Variants of a nanobody against bacterial GrpE

The nanobody described here covers a surface of the bacterial protein GrpE where helices lie beside strands and their adjoining loops. This surface offers charged side chains, nonpolar patches and exposed backbone.

Target sequence: MQNNNAKVKGEQKETNKKDEKDLKIEELENQNKRVLADYRNLENRAGQERGEWILKANKQLLLNILPVLDTLIQASKHSGNESLTLSLQQFAGILEKEGVRKIETLGKNFDPNLMEGIQTIEGEDGKVIEELRTGYMLYDKVLRPAQVSVGKGK

Starting nanobody: EVQLVESGGGVVQPGGSLRLSCAASGFISNTTIMYWYRQAAGIERELIASIMNNGFTYYVDSVKGRFTISRDNSENTMYLQMNSLRAEDTGLYYCAKDRVAGGNWGPKWGPEDLYWGQGTLVTVSS

Folding the sequences together gives this model.
């Protein structure tokens, strides 16, 4: 870099400073873009984490409710009370809106990802013969596995 | 398959007593309901009594006070004590058990939702 001529020094020095200022501005603009991108990535990650926390909280509440639901279903079946049955249908509708689904069991193949085999009994090999406890999904994840009796072939 | 085997049927005089037994194979959970049904000639099977694993019982009016349902979970056995038998109590008595713990979240359960025994014949005649 040559800066030794008074007039040429002044223009070269001014031109070099202007070029250095232009490069610095570009560097700062690129840093600003990166910081904004990082901020947006952090904001997205925070939103995803908040969603996961809400799902965890709902899961625990649902797990605490399921034994009560089991008892209410049995009371409805035992008594034949239509008022209780209609109330359970309404409750089921609310659970479905929250992403809760029954695990289908009878006549299905035993699936250890969805079900616990409590015992084997005579029946079609590998099929669910009896449901001992209803299982539920919360969206695509098992909330509580079903408990079943599995057929053992002859 | 879940197997239900009834026993204790027979011929008895009016006013007499019989005790029916139903042995069930497999595990009986606290969510399983067991039932007694009766079928007279030319009539559909009718529910007459049921019992939950916790001991709560239900009876239709025609047998209330005369019949007592009970279960012994240690023996996987359900009983029906029938006293003061009448001619109209004659029929084939079936033991039944739920196939699923949960409901379809709809109306009343039908016979297709149950496992059935073979039945035991009760005849009340002089």
């Amino acid at each position: 870099m040559q800066n030794n001529n008074a007039k040429v020094k002044g223009e070269q020095k001014e031109t070099n400073k202007k070029d250095e200022k232009d490069l610095k501005i570009e560097e700062l603009e690129n840093q600003n873009k990166r910081v904004l991108a990082d901020y947006r990535n952090l904001e997205n990650r925070a939103g995803q984490e908040r969603g996961e926390w809400i799902l965890k909280a709902n899961k625990q509440l649902l797990l605490n409710i399921l034994p009560v639901l089991d008892t209410l279903i049995q009371a409805s079946k035992h008594s034949g009370n239509e008022s209780l049955t209609l109330s359970l249908q309404q409750f089921a509708g609310i659970l479905e809106k929250e992403g809760v689904r029954k695990i289908e069991t009878l006549g299905k193949n035993f699936d250890p990802n969805l079900m616990e085999g409590i015992q084997t009994i005579e029946g079609e090999d590998g099929k669910v013969i009896e449901e001992l406890r209803t299982g539920y999904m919360l969206y695509d994840k098992v909330l509580r596995p079903a408990q079943v009796s599995v057929g053992k072939g002859k | 398959e879940v197997q239900l085997v009834e026993s204790g049927g027979g011929v008895v005089q009016p006013g007499g007593s019989l005790r029916l037994s139903c042995a069930a194979s497999g595990f009986i959970s606290n969510t399983t309901i067991m039932y007694w049904y009766r079928q007279a000639a030319g009539i559909e099977r009718e529910l007459i009594a049921s019992i939950m694993n916790n001991g709560f019982t239900y009876y239709v009016d025609s047998v209330k006070g005369r019949f007592t349902i009970s279960r012994d979970n240690s023996e996987n056995t359900m009983y029906l004590q029938m006293n003061s038998l009448r001619a109209e109590d004659t029929g084939l008595y079936y033991c039944a058990k739920d196939r699923v713990a949960g409901g379809n979240w709809g109306p009343k359960w039908g016979p297709e939702d149950l496992y059935w025994g073979q039945g035991t014949l009760v005849t009340v005649s002089s």

Nothing here has been assayed: the structures and all effects on binding are a model's predictions. Residues are numbered sequentially along each chain, not by an antibody scheme. Every change is made in the binder, mostly or wholly within its recognition loops (CDR1, CDR2 and CDR3), and each variant is compared with the running best.

The first step changes Phe27 to Tyr in CDR1 and Pro107 to Leu in CDR3. The Phe27 backbone hydrogen bonds to target Gln119, while Pro107 only grazes target Thr85 and Gln89. The predicted consequence for complex formation is a gain, and both changes are kept. Tyr27 retains the bond and also rests against Gln119, and Leu107 settles onto Thr85 and Gln89. Closer packing may explain the gain, though neither change can be credited alone.

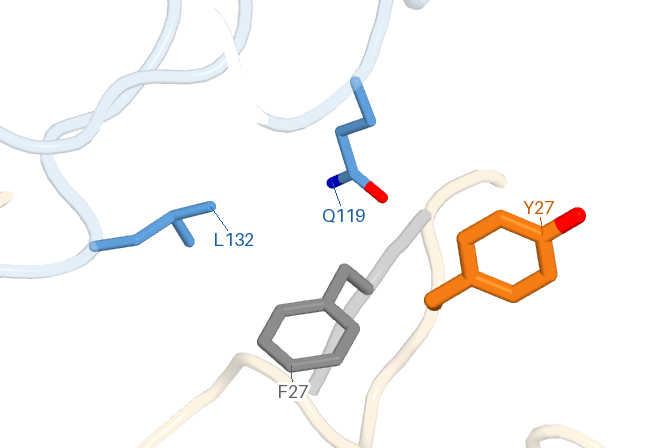
Phe27 to Tyr, with the old side chain in gray, the new one in orange, and target Gln119 and Leu132 in blue. Dashes in these pictures mark polar contacts in a single prediction; the text follows the consensus of the predictions, so the two can differ.

Step two changes Gly102 to Leu in CDR3, where the backbone hydrogen bonds to target Glu131 and Thr134. Introduced into this binder, the change is a large setback for predicted binding and is dropped. The model cannot place the variant reliably, perhaps because a loop lying so close to the target has no room for leucine.

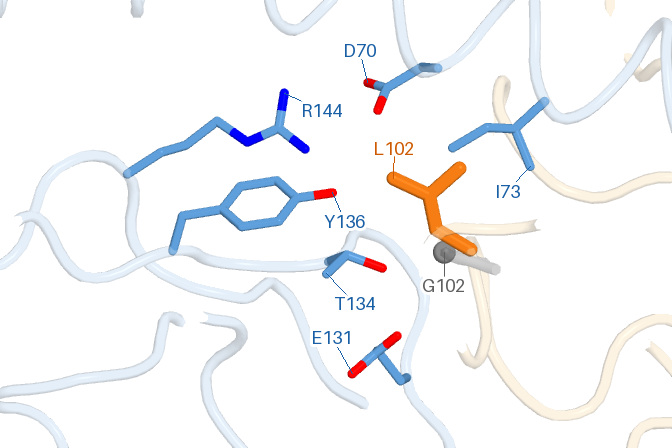
Gly102 to Leu, among target residues including Ile73, Glu131, Thr134 and Tyr136.

Step three changes Gly103 to Lys and Tyr115 to Pro, both in CDR3. The Gly103 backbone hydrogen bonds to target Lys102, and Tyr115 to the backbone of target Ile129. Introducing the pair sharply decreases computed affinity, so neither is kept. No dependable complex emerges. Placing lysine near another lysine, or replacing a bonding side chain with rigid proline, could each be responsible.

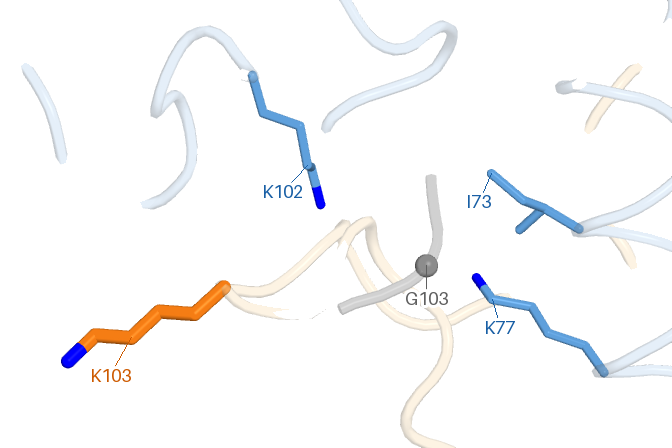
Gly103 to Lys, with the variant overlaid on the earlier complex near target Ile73, Lys77 and Lys102.

Step four changes Tyr58 to Phe in CDR2. The tyrosine lies against the target's helical His78 and bonds to it through its own backbone. Given this change, the model expects essentially unaltered binding, and Tyr58 stays. Phenylalanine preserves both interactions, suggesting that the hydroxyl adds little in this design.

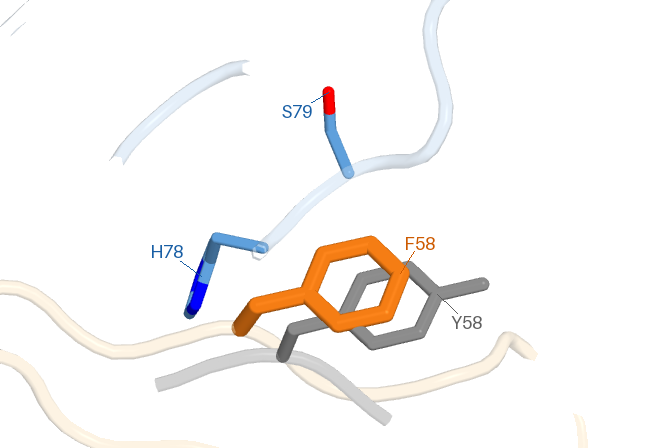
Tyr58 to Phe, beside target His78 and Ser79.

Step five changes Ile28 to Thr, at a CDR1 position with no persistent target contact. The variant is predicted to perform better than the running best and replaces it. Thr28 makes no lasting contact either, but the interface shifts. Binder Tyr27 meets target Ile121, binder Ile33 meets target His78, and Tyr58 hydrogen bonds to the backbone of target Ser79. Binder Glu1, Lys97 and Ala101 lose their respective contacts with target Glu122, Glu130 and Arg133. The benefit may therefore be indirect.

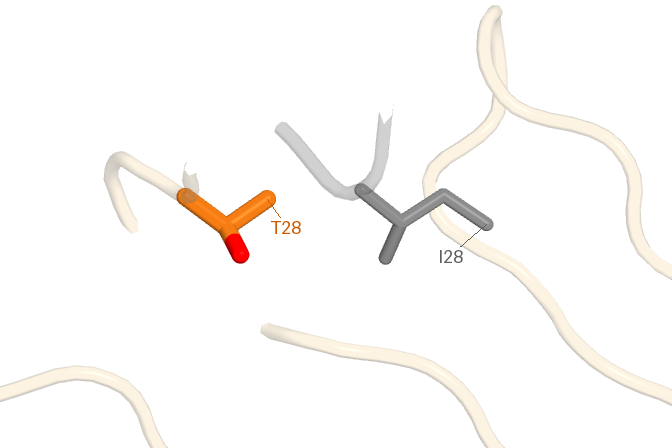
Ile28 to Thr, with the old binder overlaid on the new complex and no target residue near enough to draw.

Step six changes Leu107 to Asn, replacing a side chain that leans on target Gln89. The modelled consequence for complex formation is a gain, and Asn107 is carried forward. Asparagine has no regular partner on the target, and binder Trp105 loses its packing against target Lys102, so the contacts do not explain the result.

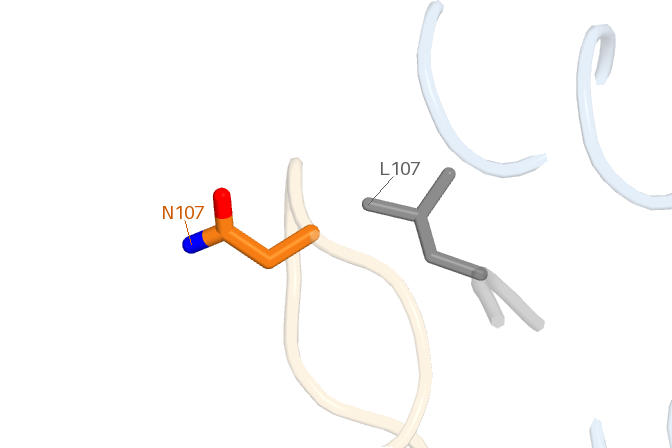
Leu107 to Asn, with the old binder overlaid on the new complex and no target residue within drawing range.

Step seven changes Tyr58 to Leu and Asn107 to Met. Tyr58 now covers target His78 and Ser79 and bonds to the Ser79 backbone, while Asn107 remains unengaged. Together, the changes are a severe setback for predicted binding and are discarded. Leu58 still touches both residues and bonds to His78 through its backbone, Met107 brushes target Thr85 and Gln89, and binder Ala101 loses its bond to target Gln74. Removing the tyrosine's ring and hydroxyl is a plausible cause, but methionine may contribute.

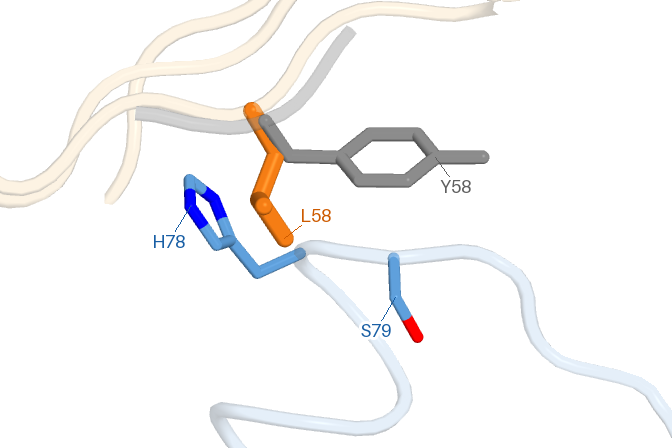
Tyr58 to Leu, beside target His78 and Ser79.

Step eight changes Thr28 to Ile and Ile33 to Met in CDR1. In the running best, Thr28 has come to hydrogen bond with target Glu130, and Ile33 sits against target Gln74 and His78. Introducing both greatly decreases expected affinity, and neither is retained. The variant's placement is uncertain. Isoleucine cannot make threonine's side-chain bond, and flexible methionine may fit the helix less well, but their effects cannot be separated.

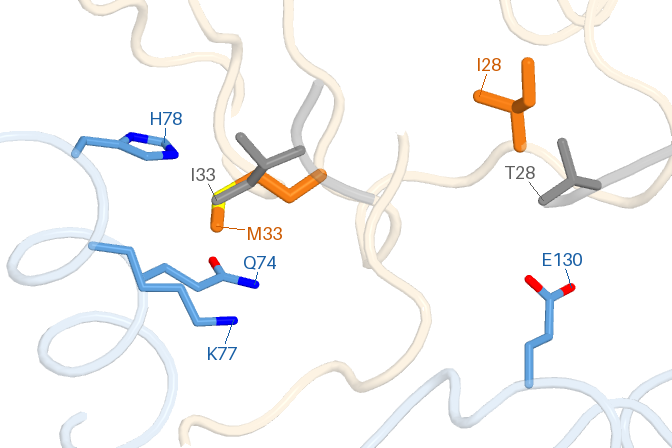
Thr28 to Ile and Ile33 to Met, with target Gln74, Lys77, His78 and Glu130.

Step nine changes Phe56 to His and Tyr58 to Gln in CDR2. Phe56 skims target His78, while Tyr58 engages both His78 and Ser79. Given this pair, the model expects much diminished binding, and the running best stands. It finds no convincing bound arrangement. As in step seven, loss of the ring at position 58 is a possible cause, confounded by a second change.

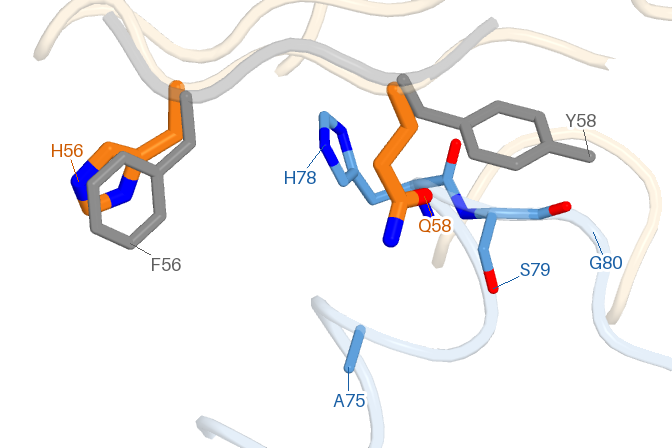
Phe56 to His and Tyr58 to Gln, overlaid on the earlier complex near target Ala75, His78, Ser79 and Gly80.

Step ten combines Tyr58 to Phe, beside target His78 and Ser79, with Trp109 to Phe, where CDR3 rests on target Lys77. The variant is predicted to perform worse than the running best and is set aside. Both new rings keep their packing partners and binder Trp105 regains target Lys102, but the bond to Ser79 disappears. The smaller ring at 109 may cover the lysine less well. However, the neutral result of step four predates the Ser79 bond, so either change could matter.

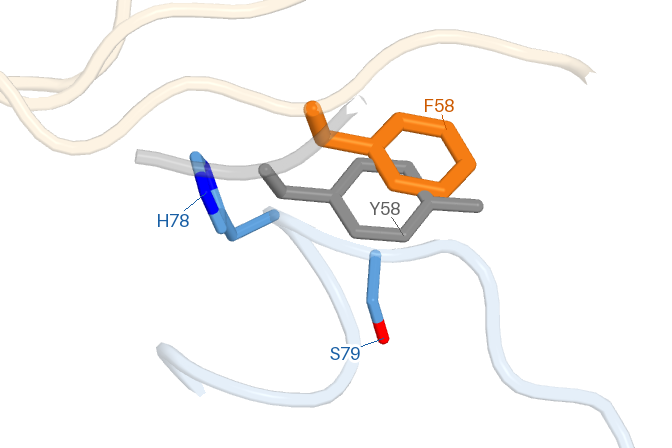
Tyr58 to Phe, shown with target His78 and Ser79.

Step eleven changes Gly102 to Gln, where the backbone now bonds to target Lys77, Glu131 and Thr134. The computed consequence for complex formation is a large loss, and glycine remains. Gln102 presses against target Lys102 and Thr134 but keeps only the bond to Glu131. Neighbouring binder Ala101 gains contact with target Arg133 and loses its bond to Gln74. The added bulk appears to displace the loop from its hydrogen-bonding partners.

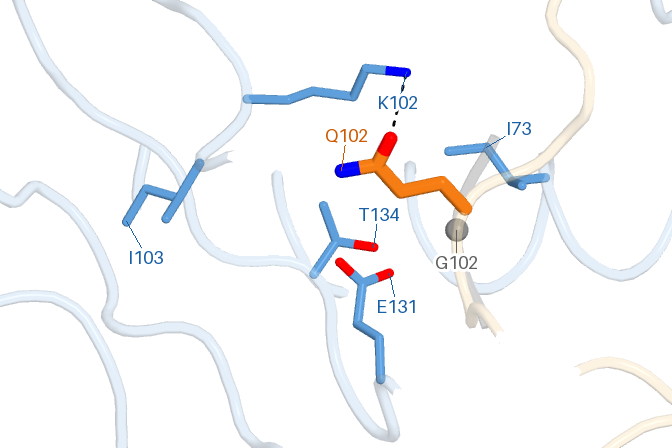
Gly102 to Gln, among target Ile73, Lys102, Ile103, Glu131 and Thr134.

Step twelve changes Thr32 to Leu in CDR1 and Asn107 to Leu in CDR3. Neither old residue consistently touches the target. Introduced together, they are an improvement for predicted binding, and both are kept. Leu32 lies against target Glu130 and Leu132, and Leu107 returns to target Gln89. Nonpolar cover of the strand by Leu32 is the likelier explanation, since step six favored asparagine at 107, but Leu32 is not tested alone.

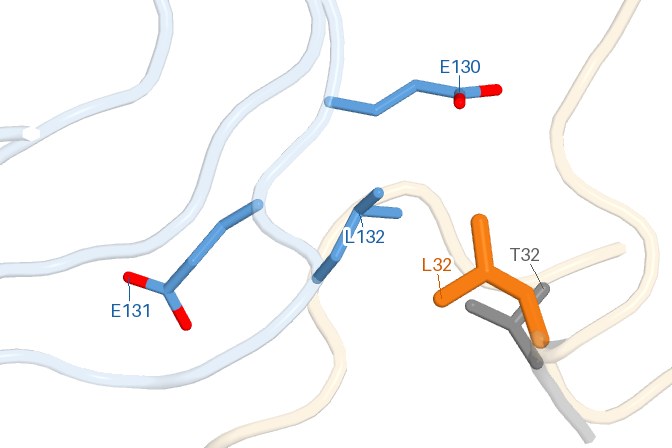
Thr32 to Leu, beside target Glu130, Glu131 and Leu132.

Step thirteen changes Asn53 to Glu, at a CDR2 position lacking a stable target partner. Introducing it leaves modelled affinity about the same, and it is not adopted. Glutamate also finds no partner, which probably explains why its charge is tolerated.

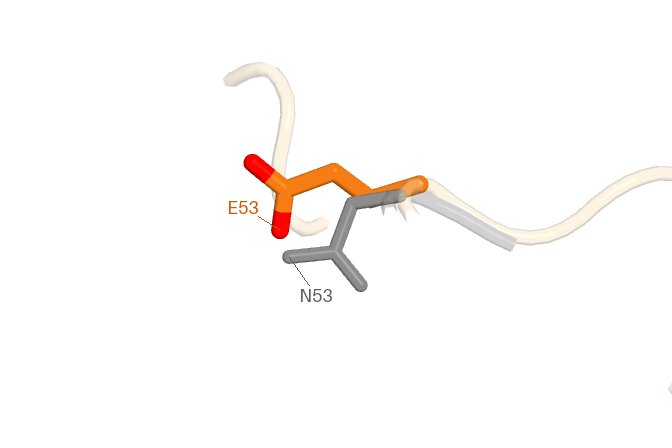
Asn53 to Glu, with no target residue close enough to show.

Step fourteen changes Gly102 to Ala, at the backbone that bonds to target Lys77, Glu131 and Thr134. Given this change, the model expects diminished binding, so glycine is retained. Ala102 touches target Ile73 and Thr134 and keeps the bonds to Glu131 and Thr134, but loses that to Lys77. Binder Ala101 gains a bond to target Glu131 and shifts from Leu132 to Arg133, while binder Ile33 leaves target His78. Even a methyl group seems to disturb the fit, though less than leucine or glutamine does.

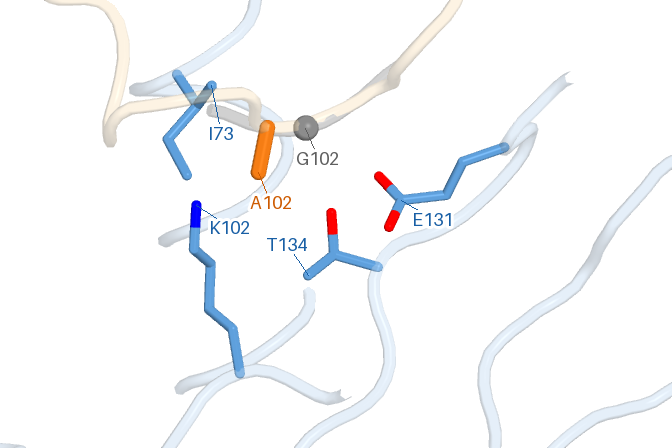
Gly102 to Ala, among target Ile73, Lys102, Glu131 and Thr134.

Step fifteen changes Ile33 to Leu in CDR1 and Ile51 to Leu in CDR2. Ile33 contacts target Gln74 and His78, and Ile51 only just reaches His78. The variant is predicted to perform on par with the running best, which stays in place. Leu33 rests on target Gln74 and Lys77, Leu51 remains marginal, and binder Thr28 loses its bond to target Glu130. Similar size and nonpolar character probably make these exchanges tolerable.

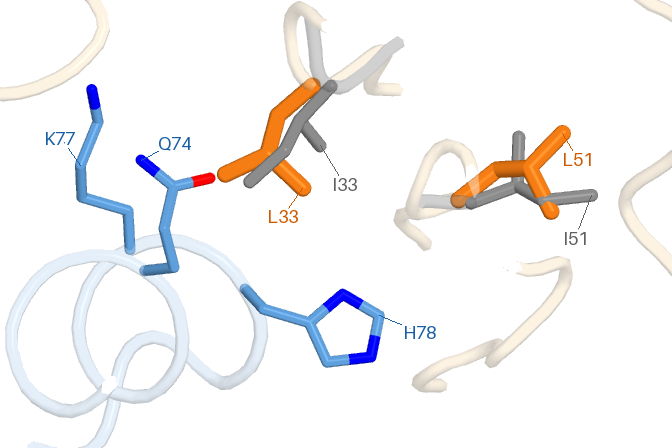
Ile33 to Leu and Ile51 to Leu, near target Gln74, Lys77 and His78.

The best design overall comes from step twelve. Relative to the start it carries Phe27 to Tyr, Ile28 to Thr, Thr32 to Leu and Pro107 to Leu. Its predicted binding is far better, and its interface is modelled with confidence.

Final sequence: EVQLVESGGGVVQPGGSLRLSCAASGYTSNTLIMYWYRQAAGIERELIASIMNNGFTYYVDSVKGRFTISRDNSENTMYLQMNSLRAEDTGLYYCAKDRVAGGNWGLKWGPEDLYWGQGTLVTVSS

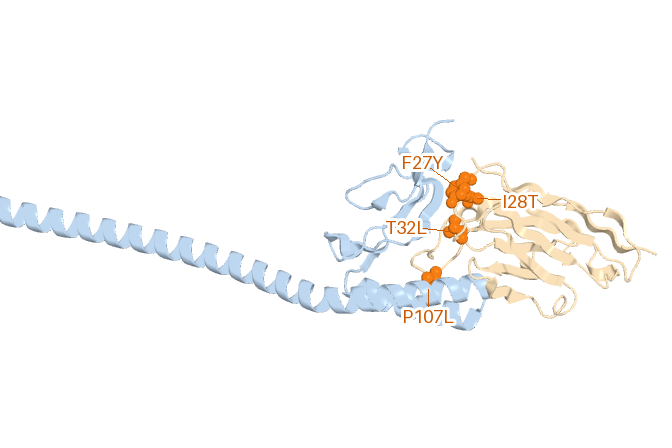
The whole final complex, with the target pale blue, the binder pale orange, and side chains that differ from the start as orange spheres.

Against this target, the predictions favor a CDR3 whose backbone lies close to the surface, with binder Arg99 to Gly103 hydrogen bonding to target residues that include Lys77, Lys102, Glu131 and Thr134. Position 102 prefers glycine to every replacement tried. Around this stretch, binder Asp98 forms a salt bridge with target Lys77, Trp109 covers that lysine, Trp105 occupies a patch including target Ala92, Leu95 and Tyr136, and Tyr115 engages target Glu130. These roles rest mainly on modelled contacts, as none of those side chains is changed alone.

Along the target's strands, the favored CDR1 has tyrosine at 27 against Ile121, a small hydrogen-bonding threonine at 28 beside Glu130, and nonpolar leucine at 32 against Leu132. The helix around target His78 appears to suit a branched nonpolar residue at binder position 33 and an aromatic ring at 58. Position 53 tolerates a negative charge, and the evidence at 107 is mixed between leucine and asparagine. The predictions argue most clearly against adding bulk at 102. Less certainly, because the changes come in pairs, they also disfavor lysine at 103, proline at 115, methionine at 33, a smaller ring at 109 and loss of the ring at 58.